# Fitting an antibody to a TIGR03643 family protein

The surface covered by this antibody ran from an extended strand near the target's N-terminus across neighboring helices and a connecting loop, mixing charged side chains with leucines and a phenylalanine. The target was a TIGR03643 family protein from Alphaproteobacteria.

Target sequence: MPSQSRSLSEAQQSAVVEMALSDHVRFSQIEDQFGLGEKDVKALMRSRLKPGSYRAWRKRVRTFSDRRENYK

Starting antibody Fv: VH: EVQLVESGGGLVQPGRSLRLSCTASGFLIGFNGISWVRQAPGKGLEWVAEIKDEDGGVHTEYAESVKGRFTISRDDSKSIVYLQMNSLRTEDTALYYCTRSYITLLYSPESVIYAFDVWGKGTTVTVSS VL: DIQMTQSPSSVSASVGDRVTITCRASQSDNIHVNWYQQKPGKAPKLLIYANDNLRSGVPSRFSGSGSGTDFTLTISSLQPEDFASYFCQQSVFLPSTFGGGTKVEME

Structure prediction before any mutation:
């Protein structure tokens, strides 16, 4: 069998993005559900969101994290 | 807590069949790759089969050594992955682990690496006359 | 299929020693390796993924490096709980393949 590079499916990407956009979902919950760590979730969100939307999402996540332990 | 528990191992004669089960808890199995990995006594690890969701449905893959004889399947409502093993041979004797894929991106979602971050304790299959 | 050749097959070491385990891939393009620890009677445990990413909860004395065909796992100062078998794995390409293992045992 020839070896082929593997990919994250569109269904997987959409599920991760949807969960990451949800209020009160921690990165640890995403990791538990999808086996995908914070660094990779951020990279996926960066690739799937328009730049302004990504910056807004990152700002919202950072703001909640600064106020509450373990908030994404 | 993310957990996998295997069952269904036993002693069987060559040519017979056996079905292994892997019960998942703490996550929904639909989007993670779940694999079976086996370890013959005193030997290394061998990937056997994988099941995961992809666009257009459920995707399965098999090692060449088991293709045509083994079938991986799942029941999402019960959070169980199965390995149906037909036409068993003595070289199939091993401890069978169920594993979950941990995913990291190389460059983009189109190029990823899977690692096995959750393992069960395994279930023993012995194929002997 | 990509063959992973792991060496040494065993090493005798003392607590506090630096231990280096190597893994060589049969092909050089786009290979990344994961490293697992396995204690007798236990399932493997993921230590390092994608060459050099330390799994959460794994002590910092473990590190990974390498590129091309040659990859290493280093334990900077061996502890009593580190006596175990270690396996490398590539899973960029199917079929996923493991090295033959390295047993780290007390001198």

All structures and binding outcomes here were computed, not measured. Residues are numbered sequentially along each chain, without an antibody numbering scheme. Each mutant was built on the best design so far, the current lead, and compared with it.

## Heavy-chain CDR3 and CDR1

Mutant 1 combined heavy-chain L105→I, S111→N and V112→I. L105 lay against target D40 and V112 against target R6 and S7, both making backbone hydrogen bonds, while S111 only grazed the strand. With these replacements in place, the target was predicted to be engaged less well than by the current lead. No reliable binding pose emerged. Perhaps the altered side chains pushed the loop's backbone away from its partners.

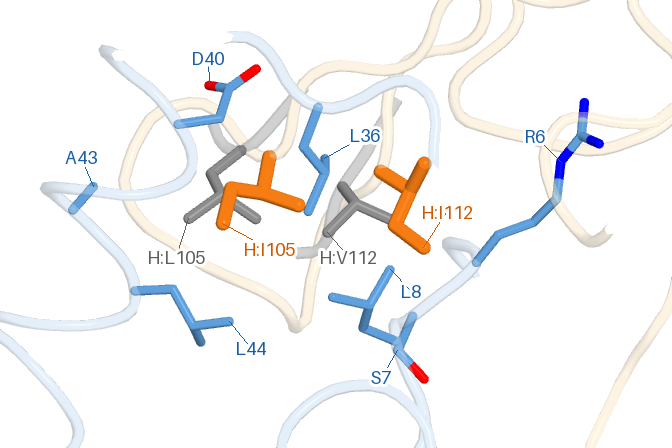
Heavy-chain L105→I and V112→I near target R6, S7 and D40, with old side chains gray, new ones orange and target residues blue. Here and below, any dashes link polar atoms that lie close in one sampled model; the text follows the consensus of the predictions, so the two can differ.

Mutant 2 carried heavy-chain F31→L and V112→I with light-chain L94→Y. F31 rested on target Q12, A15 and F34, while V112 and L94 both met target R6. The short version: likely worse binding. The complex could not be modelled with confidence, but leucine may have covered the helical patch less fully than a flat aromatic ring.

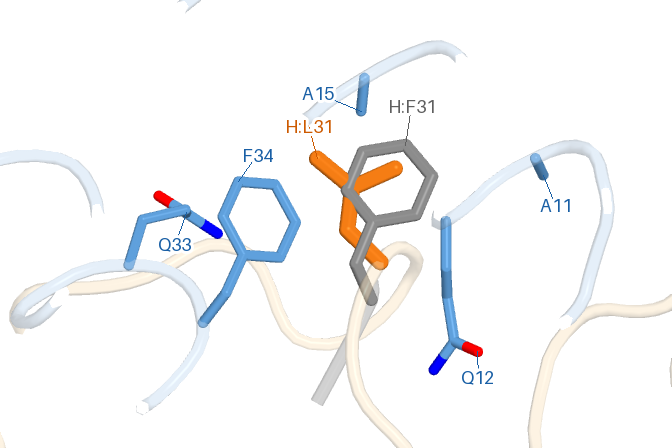
Heavy-chain F31→L beside target Q12, A15 and F34.

Mutant 3 joined heavy-chain F31→L and V112→I to heavy-chain E110→D, shortening a glutamate that brushed target S5, R6 and S7. Owing to this combination, the modelled complex weakened. Its geometry was uncertain, and suspicion fell more on positions 31 and 112 than on the peripheral glutamate.

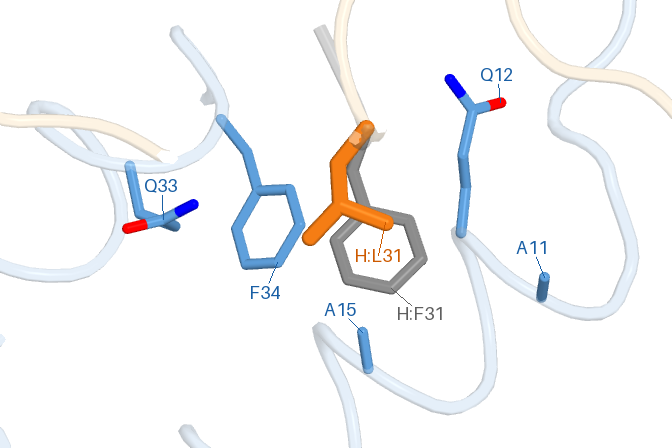
Heavy-chain F31→L among target A11, Q12, A15 and F34.

Mutant 4 introduced heavy-chain Y102→M and Y114→W with light-chain N53→D. Y102 hydrogen-bonded to target E31 and the G37 backbone, Y114 leaned on target R6, and N53 hardly reached target K39. Predicted affinity went down, leaving no dependable pose. Methionine lacks tyrosine's ring and hydroxyl, and tryptophan may have crowded the arginine.

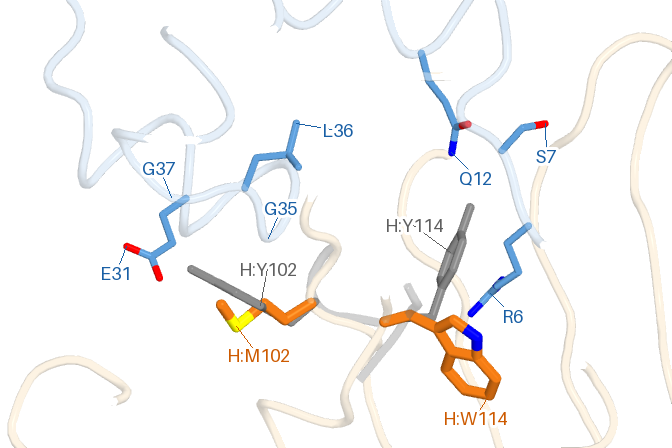
Heavy-chain Y102→M and Y114→W with target R6, E31, G35 and G37.

## The edges of the interface

Mutant 5 made heavy-chain L28→T along with light-chain V92→F and F93→S. L28 touched target Q33. At the N-terminal strand, V92 made only glancing contact, while F93 covered target S3, Q4 and S5. Predicted target binding was enhanced, and all three replacements were carried forward in a new lead.

Heavy-chain T28 now hydrogen-bonded to target Q33, giving the glutamine a polar partner. In the light chain, the aromatic ring had effectively moved by one position: F92 settled against target S5, while S93 scarcely met the target. Either change could have supplied the gain.

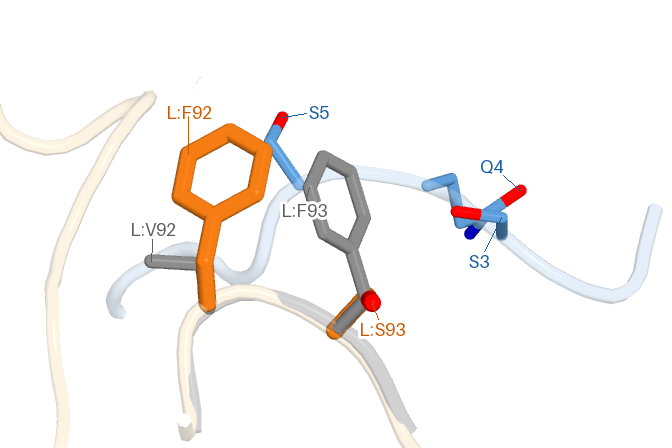
Light-chain V92→F and F93→S alongside target S3, Q4 and S5.

Mutant 6 brought together heavy-chain F31→L and E110→D with light-chain L94→Y. F31 sat on target Q12 and F34, E110 skimmed the strand and target Q13, and L94 contacted target R6. With these in place, modelled engagement was poorer than with the current lead. No clear pose formed, possibly because of the missing ring at 31 or the added bulk at 94.

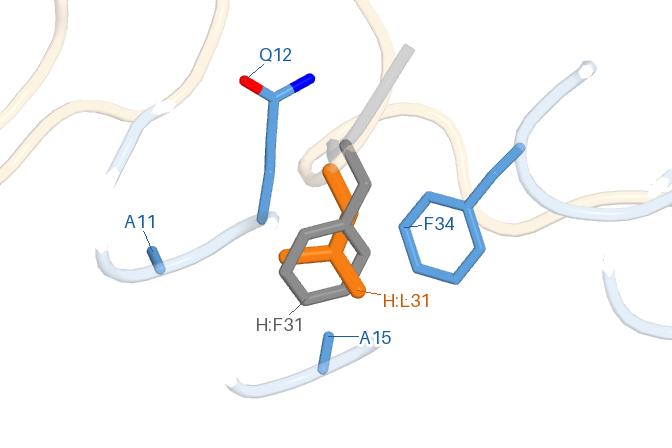
Heavy-chain F31→L facing target A11, Q12, A15 and F34.

## The loops along the strand and helices

Mutant 7 contained heavy-chain T104→H and P109→I plus light-chain Y49→W. T104 hydrogen-bonded to target D40, P109 nestled among target L8, Q13 and L44, and the framework residue Y49 had no consistent contact. In short, binding was likely worse. The placement was unresolved, though losing proline's rigidity might have loosened the loop's backbone bond to target L8.

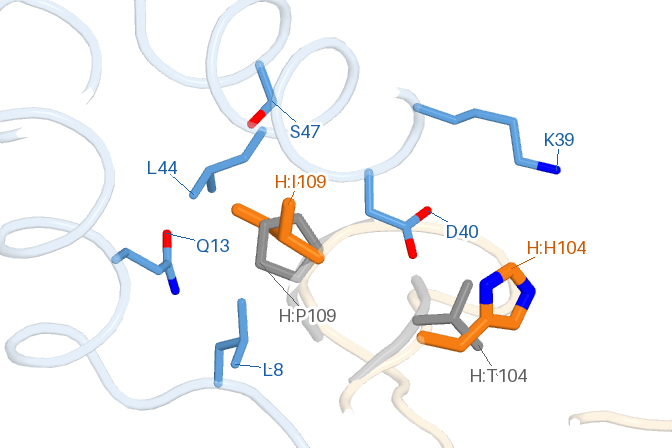
Heavy-chain P109→I and T104→H near target L8, Q13, D40 and L44.

Mutant 8 paired heavy-chain F31→L and V112→I with light-chain F92→Y. F31 met target Q12 and F34, V112 followed target R6 and S7, and F92 touched target S5. With these replacements, the predicted complex weakened greatly and had no settled arrangement. The heavy-chain pair was again a plausible cause, although it was never tested alone.

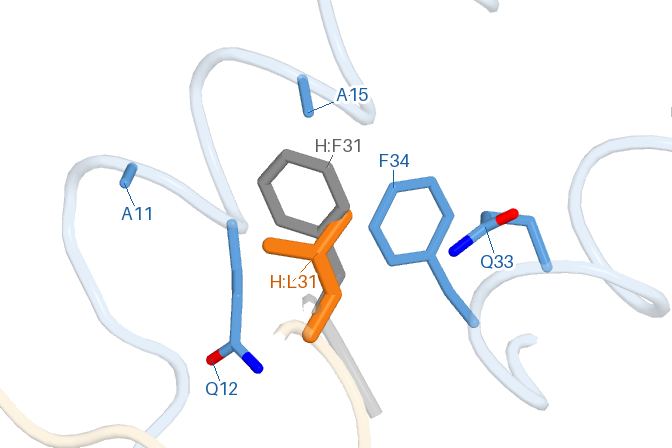
Heavy-chain F31→L next to target Q12, Q33 and F34.

Mutant 9 used heavy-chain E50→I and E54→R with light-chain F92→Q. E50 formed a salt bridge with target R6, E54 grazed target S9, and F92 lay on target S5. Predicted affinity fell sharply. There was no trustworthy structure to inspect, but removing the arginine's counter-charge while adding a positive charge to the same loop was probably costly.

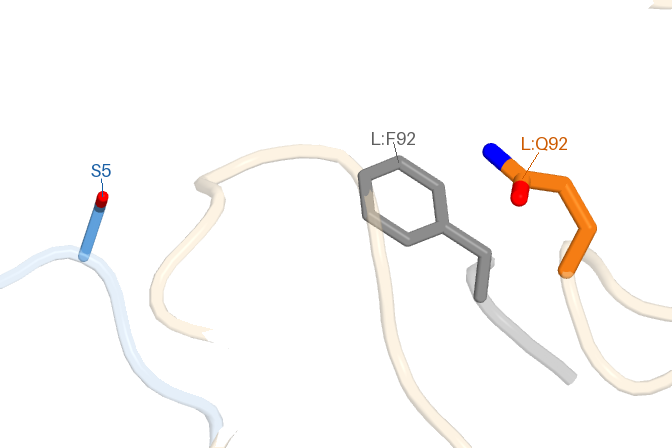
Light-chain F92→Q beside target S5.

Mutant 10 comprised heavy-chain T28→L, I103→V and V112→T. T28 bonded to target Q33, and V112 ran along target R6 and S7. I103 pressed on target L8 and L36 while pairing its backbone with target G35. Computed binding was greatly diminished, with no convincing pose. The shorter valine may have fallen short of the leucines, and leucine at 28 could not supply threonine's side-chain hydrogen bond.

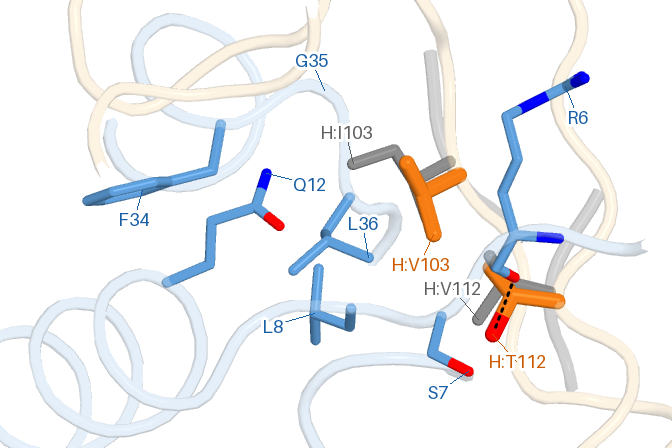
Heavy-chain I103→V and V112→T with target R6, S7, L8 and L36.

Mutant 11 combined heavy-chain I103→V and Y114→L with light-chain F92→V. The old residues contacted, respectively, target L8 and L36, target R6, and target S5. With these smaller side chains, the target was expected to be engaged far less well than by the current lead. The new contacts could not be established. Trimming several sites together may have removed too much packing, without each replacement being harmful.

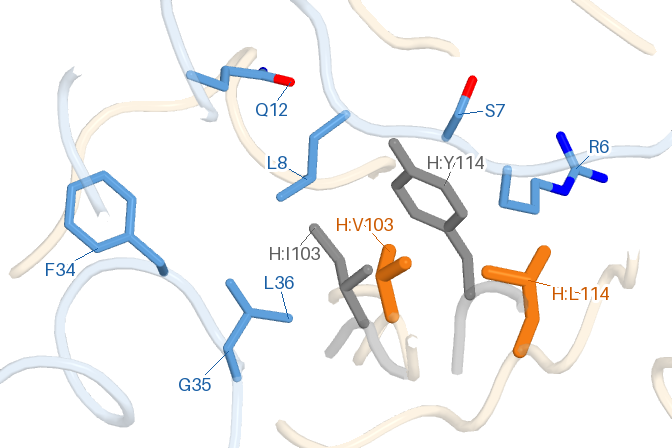
Heavy-chain I103→V and Y114→L near target R6, L8 and L36.

Mutant 12 carried heavy-chain D55→P and Y114→R with light-chain S91→A. D55 hydrogen-bonded to the backbone of target E10 and A11 at the start of a helix. Y114 lay against target R6, which S91 only brushed. The short version: likely much worse binding, with no reliable placement. Aspartate suits the exposed backbone amides at a helix's beginning, so proline probably forfeited that cap, while the new arginine may have repelled target R6.

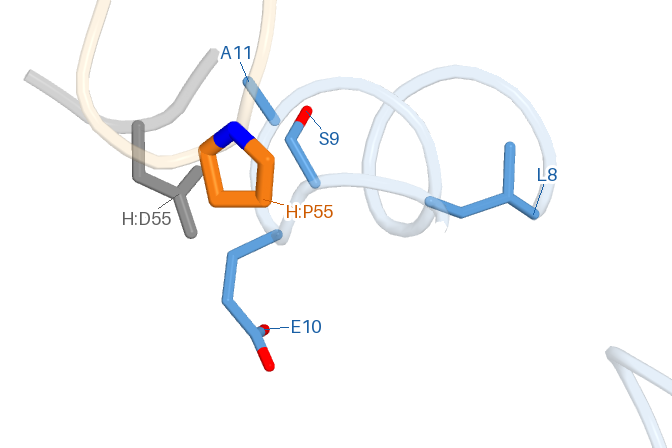
Heavy-chain D55→P, laid onto the earlier design's pose, beside target S9, E10 and A11.

Mutant 13 made heavy-chain L105→F, V112→D and Y114→E. L105 adjoined target D40, and the other two residues flanked target R6. Owing to these replacements, the modelled complex weakened severely, and its pose was uncertain. Acids beside an arginine can look attractive, but here they may have sacrificed nonpolar packing and been costly to bury.

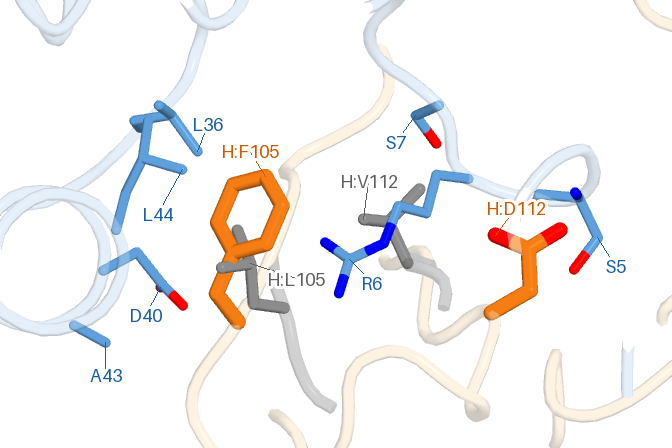
Heavy-chain L105→F and V112→D with target R6, S7, D40 and L44.

Mutant 14 introduced heavy-chain N32→L and P109→M with light-chain N53→Q. N32 hydrogen-bonded to the target F34 backbone, P109 fitted against target L8, Q13 and L44, and N53 had no lasting contact. Predicted affinity dropped steeply. Without a clear pose, the likeliest explanations were the loss of asparagine's amide and of proline's constraint on the loop.

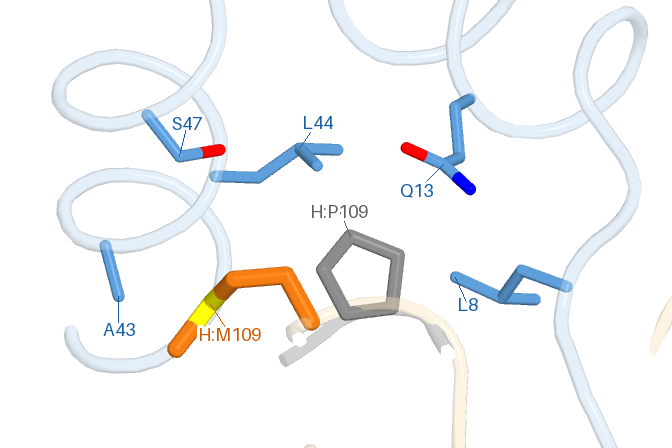
Heavy-chain P109→M among target L8, Q13 and L44.

Mutant 15 contained heavy-chain F31→V, N32→M and D55→K. F31 and N32 both rested on target F34, while D55 capped the helix at target E10 and A11. Expected binding was much diminished, and no firm arrangement appeared. Each replacement plausibly removed something useful: a broad ring, a hydrogen-bonding amide and a helix-capping acid.

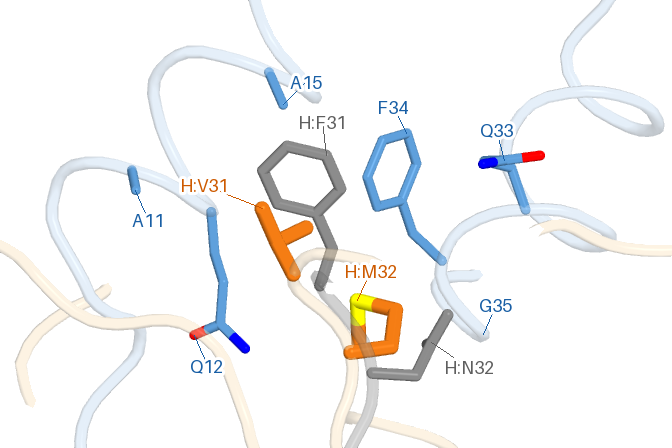
Heavy-chain F31→V and N32→M facing target Q12, A15, Q33 and F34.

Mutant 16 joined heavy-chain E54→K and I103→V to light-chain F92→Y. E54 lay at the fringe of target S9, I103 spanned target L8 and L36, and F92 met target S5. With these in place, predicted engagement was far poorer than with the current lead. The pose was unresolved. Another setback involving I103→V suggested that isoleucine's extra carbon mattered, though the charge reversal or added hydroxyl could also have contributed.

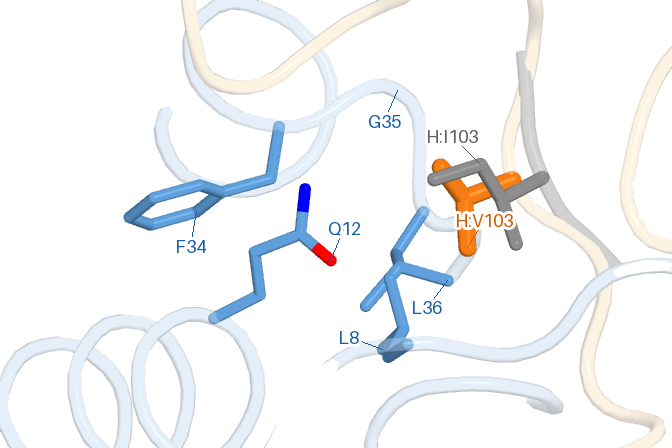
Heavy-chain I103→V near target L8, G35 and L36.

Mutant 17 used heavy-chain G26→E and P109→A with light-chain N53→T. G26 just reached target D32, P109 occupied its site by target L8, Q13 and L44, and N53 lacked a steady partner. In brief, binding was likely far worse, again without a dependable pose. Glycine and proline both shape backbones, so either heavy-chain replacement might have distorted a loop.

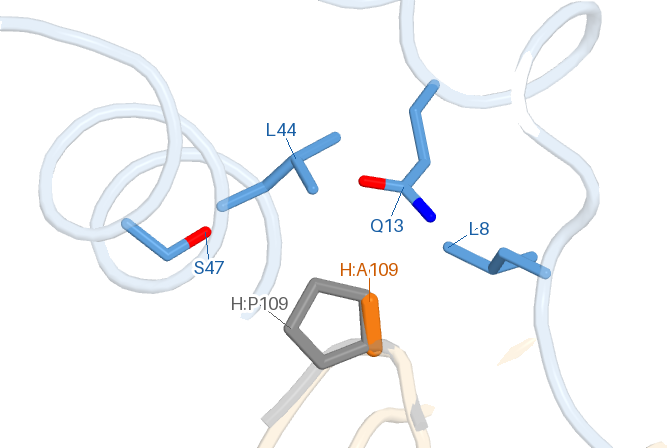
Heavy-chain P109→A beside target L8, Q13 and L44.

Mutant 18 combined heavy-chain G33→F, E110→D and Y114→L. G33 had no stable contact, E110 skimmed the strand and target Q13, and Y114 leaned on target R6. Owing to these replacements, the predicted complex strengthened greatly, and this mutant became the lead.

The new F33 reached target L8, L114 kept contact with target R6, and D110 stayed peripheral. Elsewhere in the heavy chain, F31 gained contact with target A11, and K52 traded an unfavorable closeness to target R6 for a hydrogen bond to the target S7 backbone. Heavy-chain N32 shifted its bond from the backbone of target F34 to that of Q33, while heavy-chain Y102 lost its hydrogen bond to target E31.

Covering a leucine with an aromatic ring was an appealing explanation, especially as the other two replacements had appeared in poorer mutants. However, G33→F was never isolated, so the credit belonged to the combination.

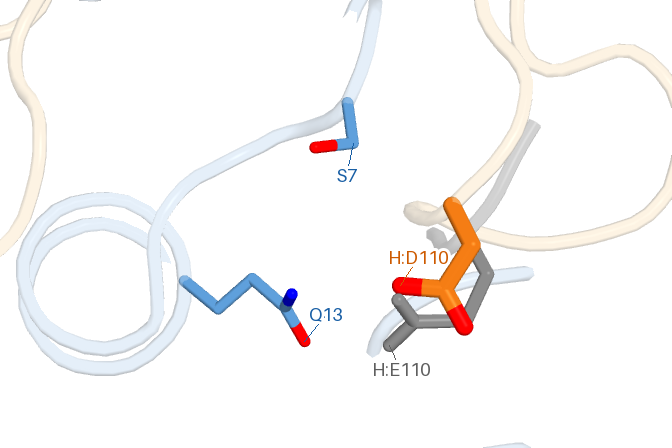
Heavy-chain E110→D near target S7 and Q13.

## The whole interface

Mutant 18 was the best design overall, with a confidently modelled interface and far better predicted binding than the start. It carried heavy-chain L28→T, G33→F, E110→D and Y114→L, plus light-chain V92→F and F93→S.

Final sequence: VH: EVQLVESGGGLVQPGRSLRLSCTASGFTIGFNFISWVRQAPGKGLEWVAEIKDEDGGVHTEYAESVKGRFTISRDDSKSIVYLQMNSLRTEDTALYYCTRSYITLLYSPDSVILAFDVWGKGTTVTVSS VL: DIQMTQSPSSVSASVGDRVTITCRASQSDNIHVNWYQQKPGKAPKLLIYANDNLRSGVPSRFSGSGSGTDFTLTISSLQPEDFASYFCQQSFSLPSTFGGGTKVEME

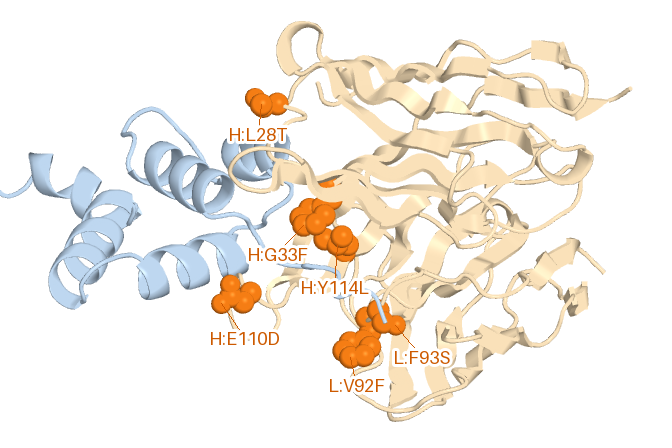
The whole final complex, with the target pale blue, the antibody pale orange and side chains that differ from the start as orange spheres.

Because replacements always came in groups, preferences at single positions remained inferences. Around target L8, the predictions favored a close nonpolar fit from heavy-chain F33, I103, P109 and V112, with the last three also pairing their backbones with the target's. For target R6, they favored an acid at heavy-chain 50 and uncharged packing from leucines at heavy-chain 114 and light-chain 94.

On the helices, the favored heavy-chain residues were an aromatic ring at 31 against target Q12, A15 and F34, small hydrogen-bonding side chains at 28 and 32 near target Q33, and aspartate at 55 to cap target E10 and A11.

The combinations to avoid, by these predictions, were those that shrank heavy-chain F31 or I103, replaced heavy-chain P109 or V112, stripped the polar groups from heavy-chain N32, E50 or D55, or put a charge of either sign at heavy-chain 114.